# Mutating a nanobody against an SgcJ/EcaC family oxidoreductase

The surface that this nanobody covers is a helical stretch and its adjoining loop, where charged side chains flank a small hydrophobic patch. It belongs to an SgcJ/EcaC family oxidoreductase from Flavobacteriaceae. All structures and outcomes here are computed predictions, not laboratory measurements.

Target sequence, possibly a single domain: MKAKQFSLLISSFFLIFLNAGSTASFNKSGKNDFNNNKILEMKNEKMIHNVFKTYVDLWNKHDMPGWGKLFTADTDFITWSGVRFKSNRENIDNHQKAHEILKEQGQNMTYKLTLYDIGYIGNDVALVHAGWEWSDFKTDKGNENRTGILTMLMIKEHESWLIRATQNTRTDKIPK

Starting nanobody: EVQLVESGGGLVQAGGSLRLSCVASGITIEDDILAWYRQPPGNERDWVATIYNTRIEYADSVKGRFTVSRDNAKNTLYLQMNSLEPEDTATYYCWDVDYDIWGQGTLVTVSS

Numbering runs sequentially along each chain, without an antibody scheme. The hydrophobic patch consists of the target's Ile39 and Met42, bordered by Lys38, Glu41, Lys43, Glu45, Lys46 and His49. Each trial mutates the best design so far and is compared with it.

## Trial 1: D32I and Y52I

The binder's Asp32, in CDR1, forms a salt bridge with target Lys46, while Tyr52, in CDR2, lies against target Met42, Glu45, Lys46 and His49. With isoleucine at both positions, the variant is predicted to be a worse binder. No reliable pose emerges, and either the lost charge or the lost ring could be responsible.

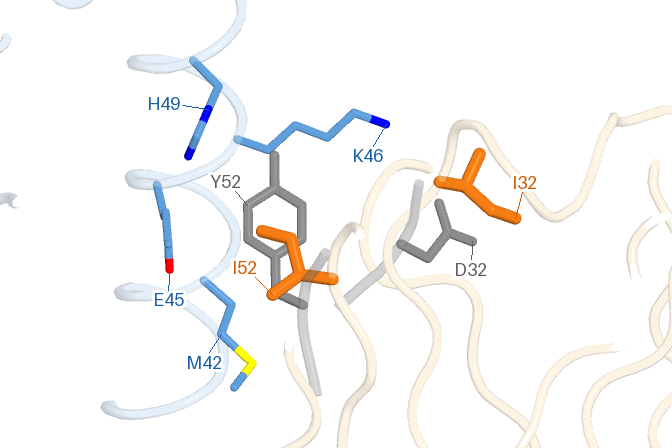
Y52I and D32I near target Met42, Glu45, Lys46 and His49, with old side chains gray, new ones orange and target residues blue. Dashes in these pictures mark polar contacts in a single prediction; the text goes by what most predictions agree on, which may be fewer bonds.

## Trial 2: I33K and D98Y

Ile33 in the binder's CDR1 rests on target Met42, Lys43 and Lys46, and Asp98 in CDR3 pairs with Lys46. In the double mutant, the modelled hold on the target is weaker. Its placement is uncertain, but adding a positive charge and removing a negative one beside lysines is plausibly unfavorable.

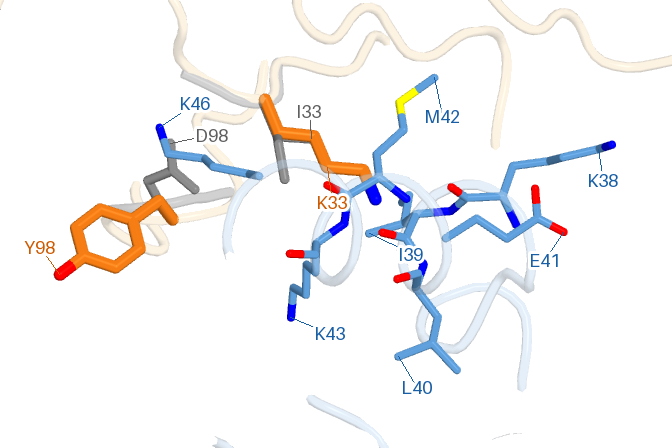
D98Y and I33K, overlaid on the earlier pose, near target Met42, Lys43 and Lys46.

## Trial 3: T54K, E57L and Y99N

The binder's Glu57, in CDR2, touches target Met42 and forms a salt bridge with Lys38, whereas Thr54 and Tyr99 make no steady contact. Together the mutations appear to improve predicted binding, and all three are kept. Leu57 retains the Met42 contact without the salt bridge, and binder Arg55 no longer sits near the like-charged Lys38, which may help. Lys54 and Asn99 make no steady contact either, and no single mutation can be credited.

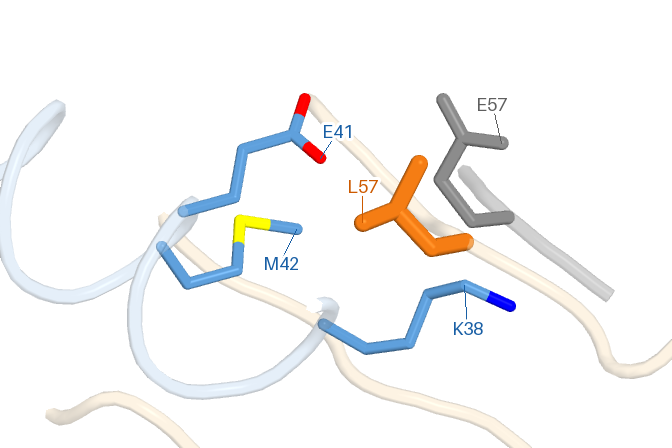
E57L beside target Lys38, Glu41 and Met42.

## Trial 4: D31Q

The binder's Asp31, in CDR1, makes a backbone hydrogen bond to target Lys46. The D31Q variant is expected to keep about the same affinity, and it is not adopted. The bond persists, presumably because it does not depend on the side chain.

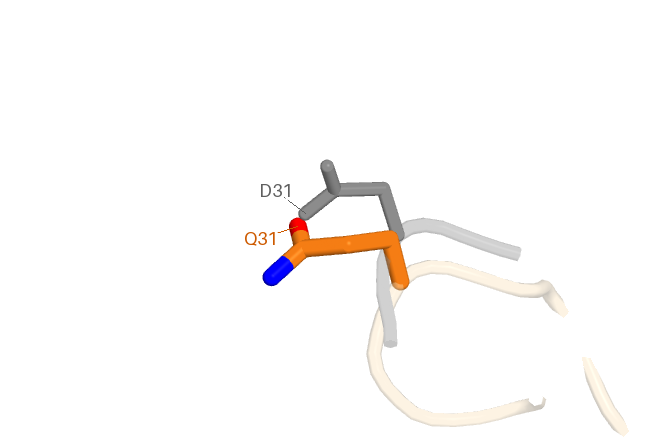
D31Q, with no target residue close enough to be drawn.

## Trial 5: D32G, N53G and R55K

The binder's Asp32 pairs with target Lys46, and Asn53 grazes His49. Arg55, in CDR2, rests on target Met42 and forms salt bridges with Glu41 and Glu45. The triple mutant is predicted to bind less well than the best design so far. It has no dependable pose. Lysine may span the two glutamates poorly, or the glycines may loosen the loops.

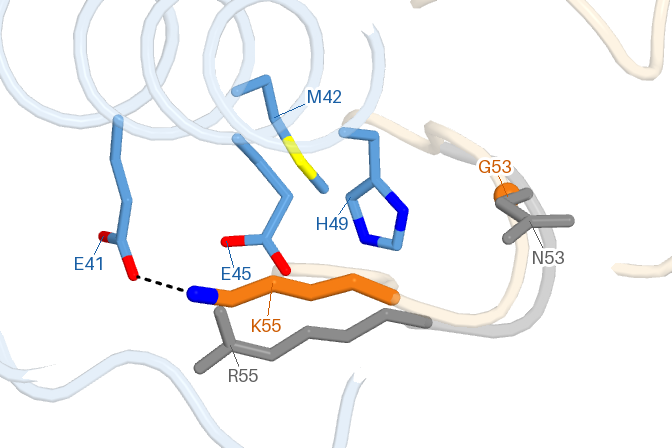
R55K and N53G near target Glu41, Met42, Glu45 and His49.

## Trial 6: D98E

The binder's Asp98 forms a salt bridge with target Lys46. In the D98E variant, the computed hold is weaker, and no clear pose is found. Since the charge is preserved, aspartate's shorter reach seems to matter.

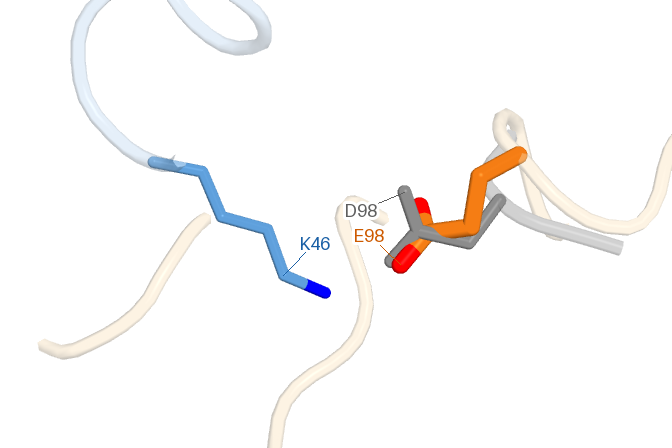
D98E, overlaid on the earlier pose, beside target Lys46.

## Trial 7: I33L, Y52V and V97I

The binder's Ile33 and Tyr52 both contact target Met42 and Lys46, while Val97, in CDR3, touches Ile39 and Lys43. These mutations appear to impair predicted binding severely. The variant cannot be placed with confidence. All the replacements are hydrophobic, so shape probably matters, although their effects cannot be separated.

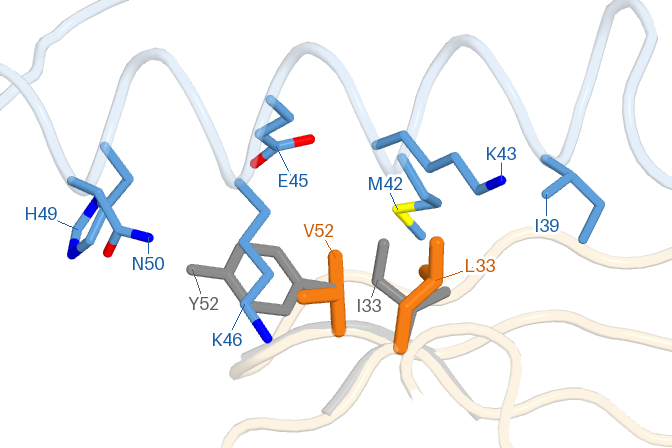
I33L and Y52V, overlaid on the earlier pose, near target Met42, Lys43, Glu45, Lys46 and His49.

## Trial 8: L57H

The binder's Leu57 lies against target Met42. The L57H variant is expected to lose affinity, and its pose is unresolved. A rigid, polar ring may fit the methionine less well than leucine does.

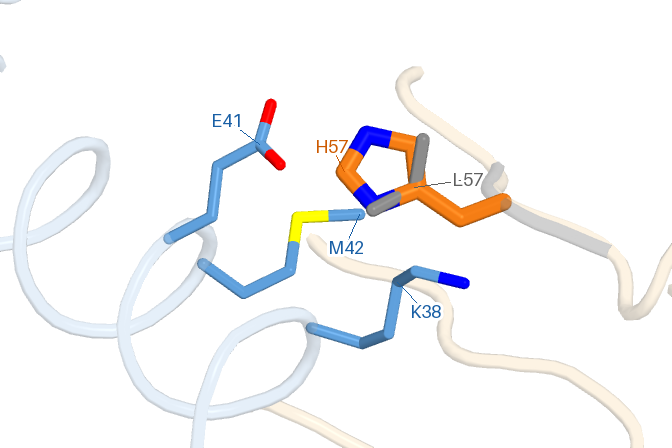
L57H, overlaid on the earlier pose, near target Lys38, Glu41 and Met42.

## Trial 9: Y52W

The binder's Tyr52 now covers target Met42, Glu45 and Lys46. The Y52W variant is predicted to be a far better binder and becomes the best design so far. Trp52 keeps these contacts and also reaches His49, while binder Arg55 settles against target Glu45. The broader ring probably covers more of the helix, including the nonpolar stems of its charged side chains.

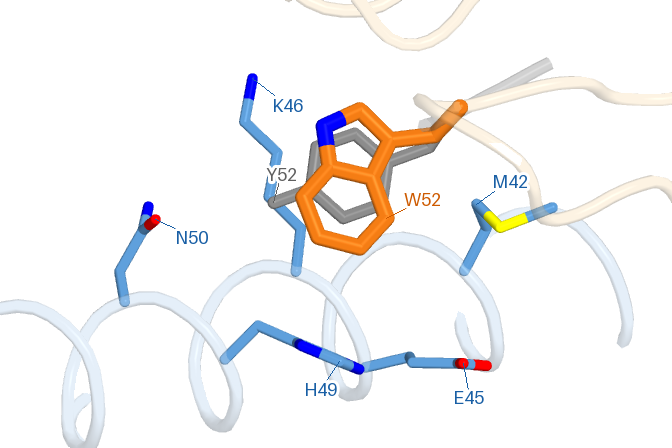
Y52W against target Met42, Glu45, Lys46 and His49.

## Trial 10: R55H

Here the binder's Arg55 touches target Met42 and Glu45, forming a salt bridge with the latter. In the R55H variant, the modelled hold is essentially unchanged, and arginine stays. The pose shifts, and His55 touches both residues without the salt bridge, so packing may suffice in this setting.

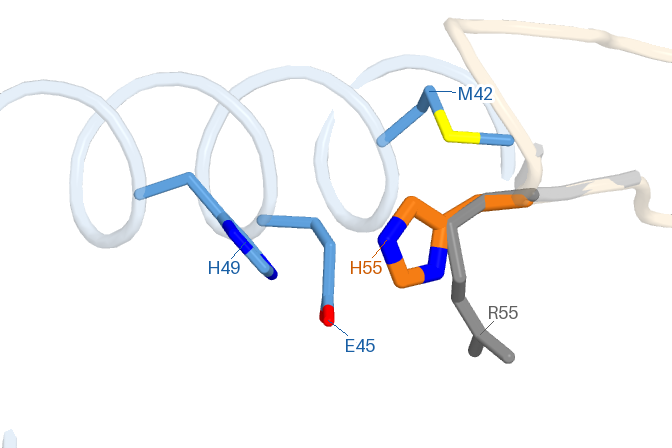
R55H near target Met42, Glu45 and His49, with the old binder overlaid on the new pose.

## Trial 11: A35L

The binder's Ala35, in CDR1, only brushes target Ile39. A35L appears to impair predicted binding greatly. Leu35 does contact Ile39, but the pose moves and binder Thr50 and Val97 both lose touch with that residue. The added bulk probably pushes Ile39 away from its partners.

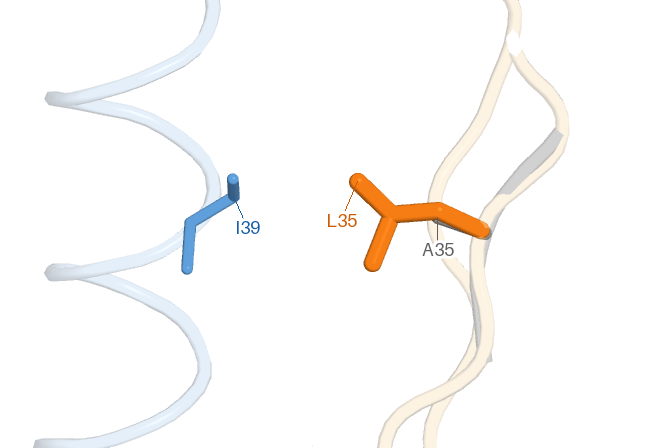
A35L beside target Ile39, with the old binder overlaid on the new pose.

## Trial 12: E30S and L57E

The binder's Glu30, in CDR1, has no steady contact, while Leu57 now touches target Lys38, Glu41 and Met42. The variant is expected to gain affinity, and both mutations are carried forward. Glu57 restores the Lys38 salt bridge and still touches Met42, while Ser30 makes no lasting contact. In the shifted pose, binder Tyr37 gains target Ile39 and Trp52 leaves Met42. The salt bridge may contribute, but position 57 has now changed in both directions within improved variants, never alone.

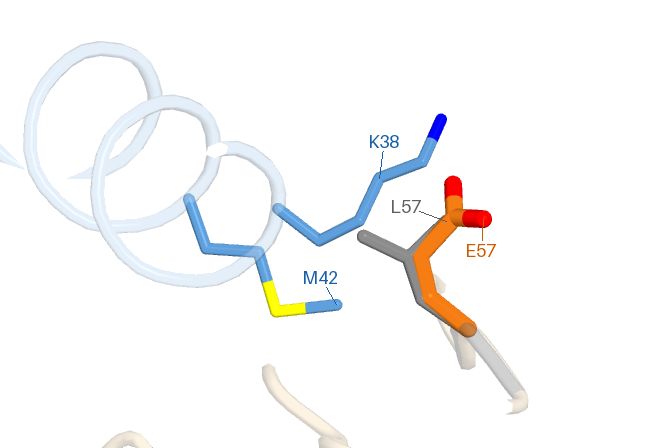
L57E beside target Lys38 and Met42, with the old binder overlaid on the new pose.

## Trial 13: R55Y, D98E and D100L

The binder's Arg55 pairs with target Glu41 and Glu45, and Asp98 with Lys46, while Asp100 has no steady partner. This variant is predicted to be a much worse binder. No trustworthy pose results. D98E was already unfavorable alone, and losing arginine's charge may compound it.

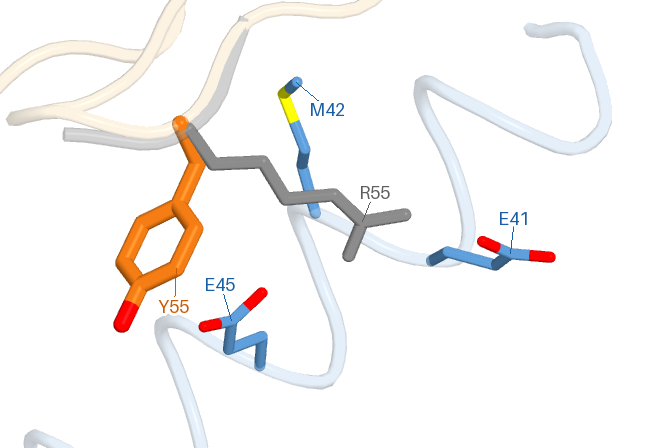
R55Y, overlaid on the earlier pose, near target Glu41, Met42 and Glu45.

## Trial 14: I56N and D98Y

The binder's Ile56, in CDR2, skims target Met42, and Asp98 pairs with Lys46. In the double mutant, the computed hold is far weaker, with no settled pose. Tyrosine cannot form that salt bridge, which is a likely cause, although I56N may share in the loss.

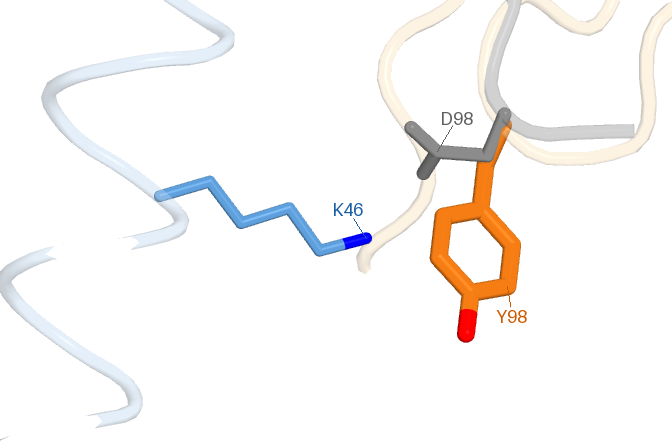
D98Y, overlaid on the earlier pose, beside target Lys46.

## Trial 15: R55H

The binder's Arg55 now bridges both target Glu41 and Glu45 and rests on Met42, close to Lys38. In this background, R55H appears to impair predicted binding. His55 touches Met42 and Glu45 but forms no salt bridge. The pose shifts, and binder Tyr37 loses target Phe34 and Ile39, while binder Asp46 gains a salt bridge with target Lys31. Arginine may matter more than in trial 10 because it now engages both glutamates.

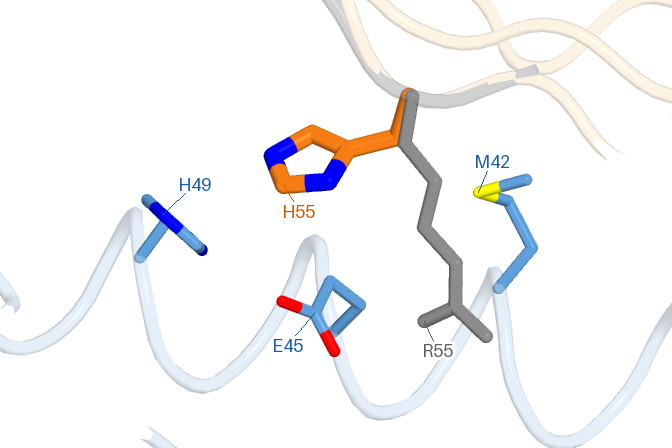
R55H near target Met42, Glu45 and His49, with the old binder overlaid on the new pose.

## Trial 16: E57Y and W95N

The binder's Glu57 pairs with target Lys38 and touches Met42, while Trp95, in CDR3, lies against Phe34 and Ile39. The variant is expected to lose much of its affinity. Tyr57 trades the salt bridge for a hydrogen bond to target Glu41, and Asn95 makes no steady contact. As the pose moves, binder Tyr37 and Arg45 also release Phe34. Losing this hydrophobic cluster is a plausible cause, though neither mutation is isolated.

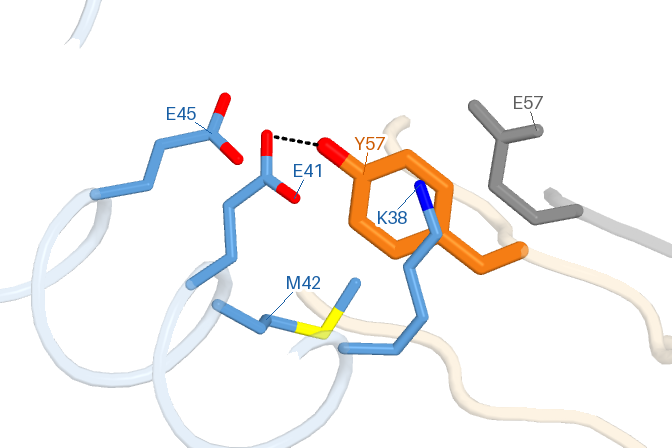
E57Y near target Lys38, Glu41, Met42 and Glu45.

## Trial 17: R55S

The binder's Arg55 again starts out paired with target Glu41 and Glu45. The R55S variant is predicted to be a worse binder. Ser55 touches Met42 and hydrogen-bonds to Glu45, but the pose shifts and binder Tyr37 loses target Phe34 and Ile39. A short, neutral side chain apparently cannot replace arginine's reach and charge here.

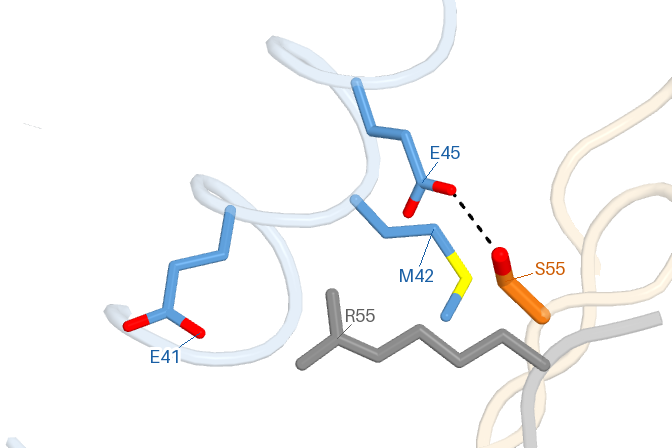
R55S beside target Glu41, Met42 and Glu45.

## The resulting design

The best design overall comes from trial 12 and differs from the start by E30S, Y52W, T54K and Y99N. It is predicted to bind far better than the starting nanobody, although its modelled interface is only moderately certain.

Final sequence: EVQLVESGGGLVQAGGSLRLSCVASGITISDDILAWYRQPPGNERDWVATIWNKRIEYADSVKGRFTVSRDNAKNTLYLQMNSLEPEDTATYYCWDVDNDIWGQGTLVTVSS

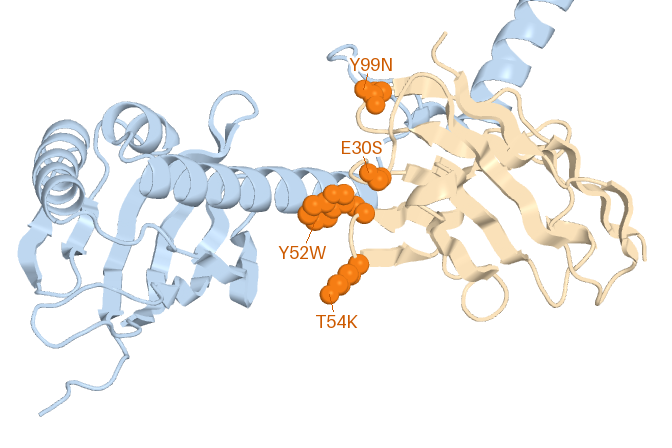
The final complex, with the target pale blue, the binder pale orange and side chains that differ from the start as orange spheres.

## What this target asks of a binder

The predictions favor a large aromatic ring at binder position 52, over target Glu45, Lys46 and His49. Tryptophan there is the only mutation that improves the design on its own. They also favor a short acid, Asp98, against target Lys46, and a long base, Arg55, between target Glu41 and Glu45. Position 57 is less settled, since both glutamate and leucine occur in improved designs.

The modelled hydrophobic core places binder Ile33, Tyr37, Thr50, Trp95 and Val97 around target Phe34, Ile39 and Met42, though none of these is tested alone. Position 35 seems best kept small, while position 31 tolerates glutamine. The predictions argue against crowding target Ile39, lengthening or neutralizing binder Asp98, placing histidine at binder position 57, and replacing Arg55 when it engages both glutamates.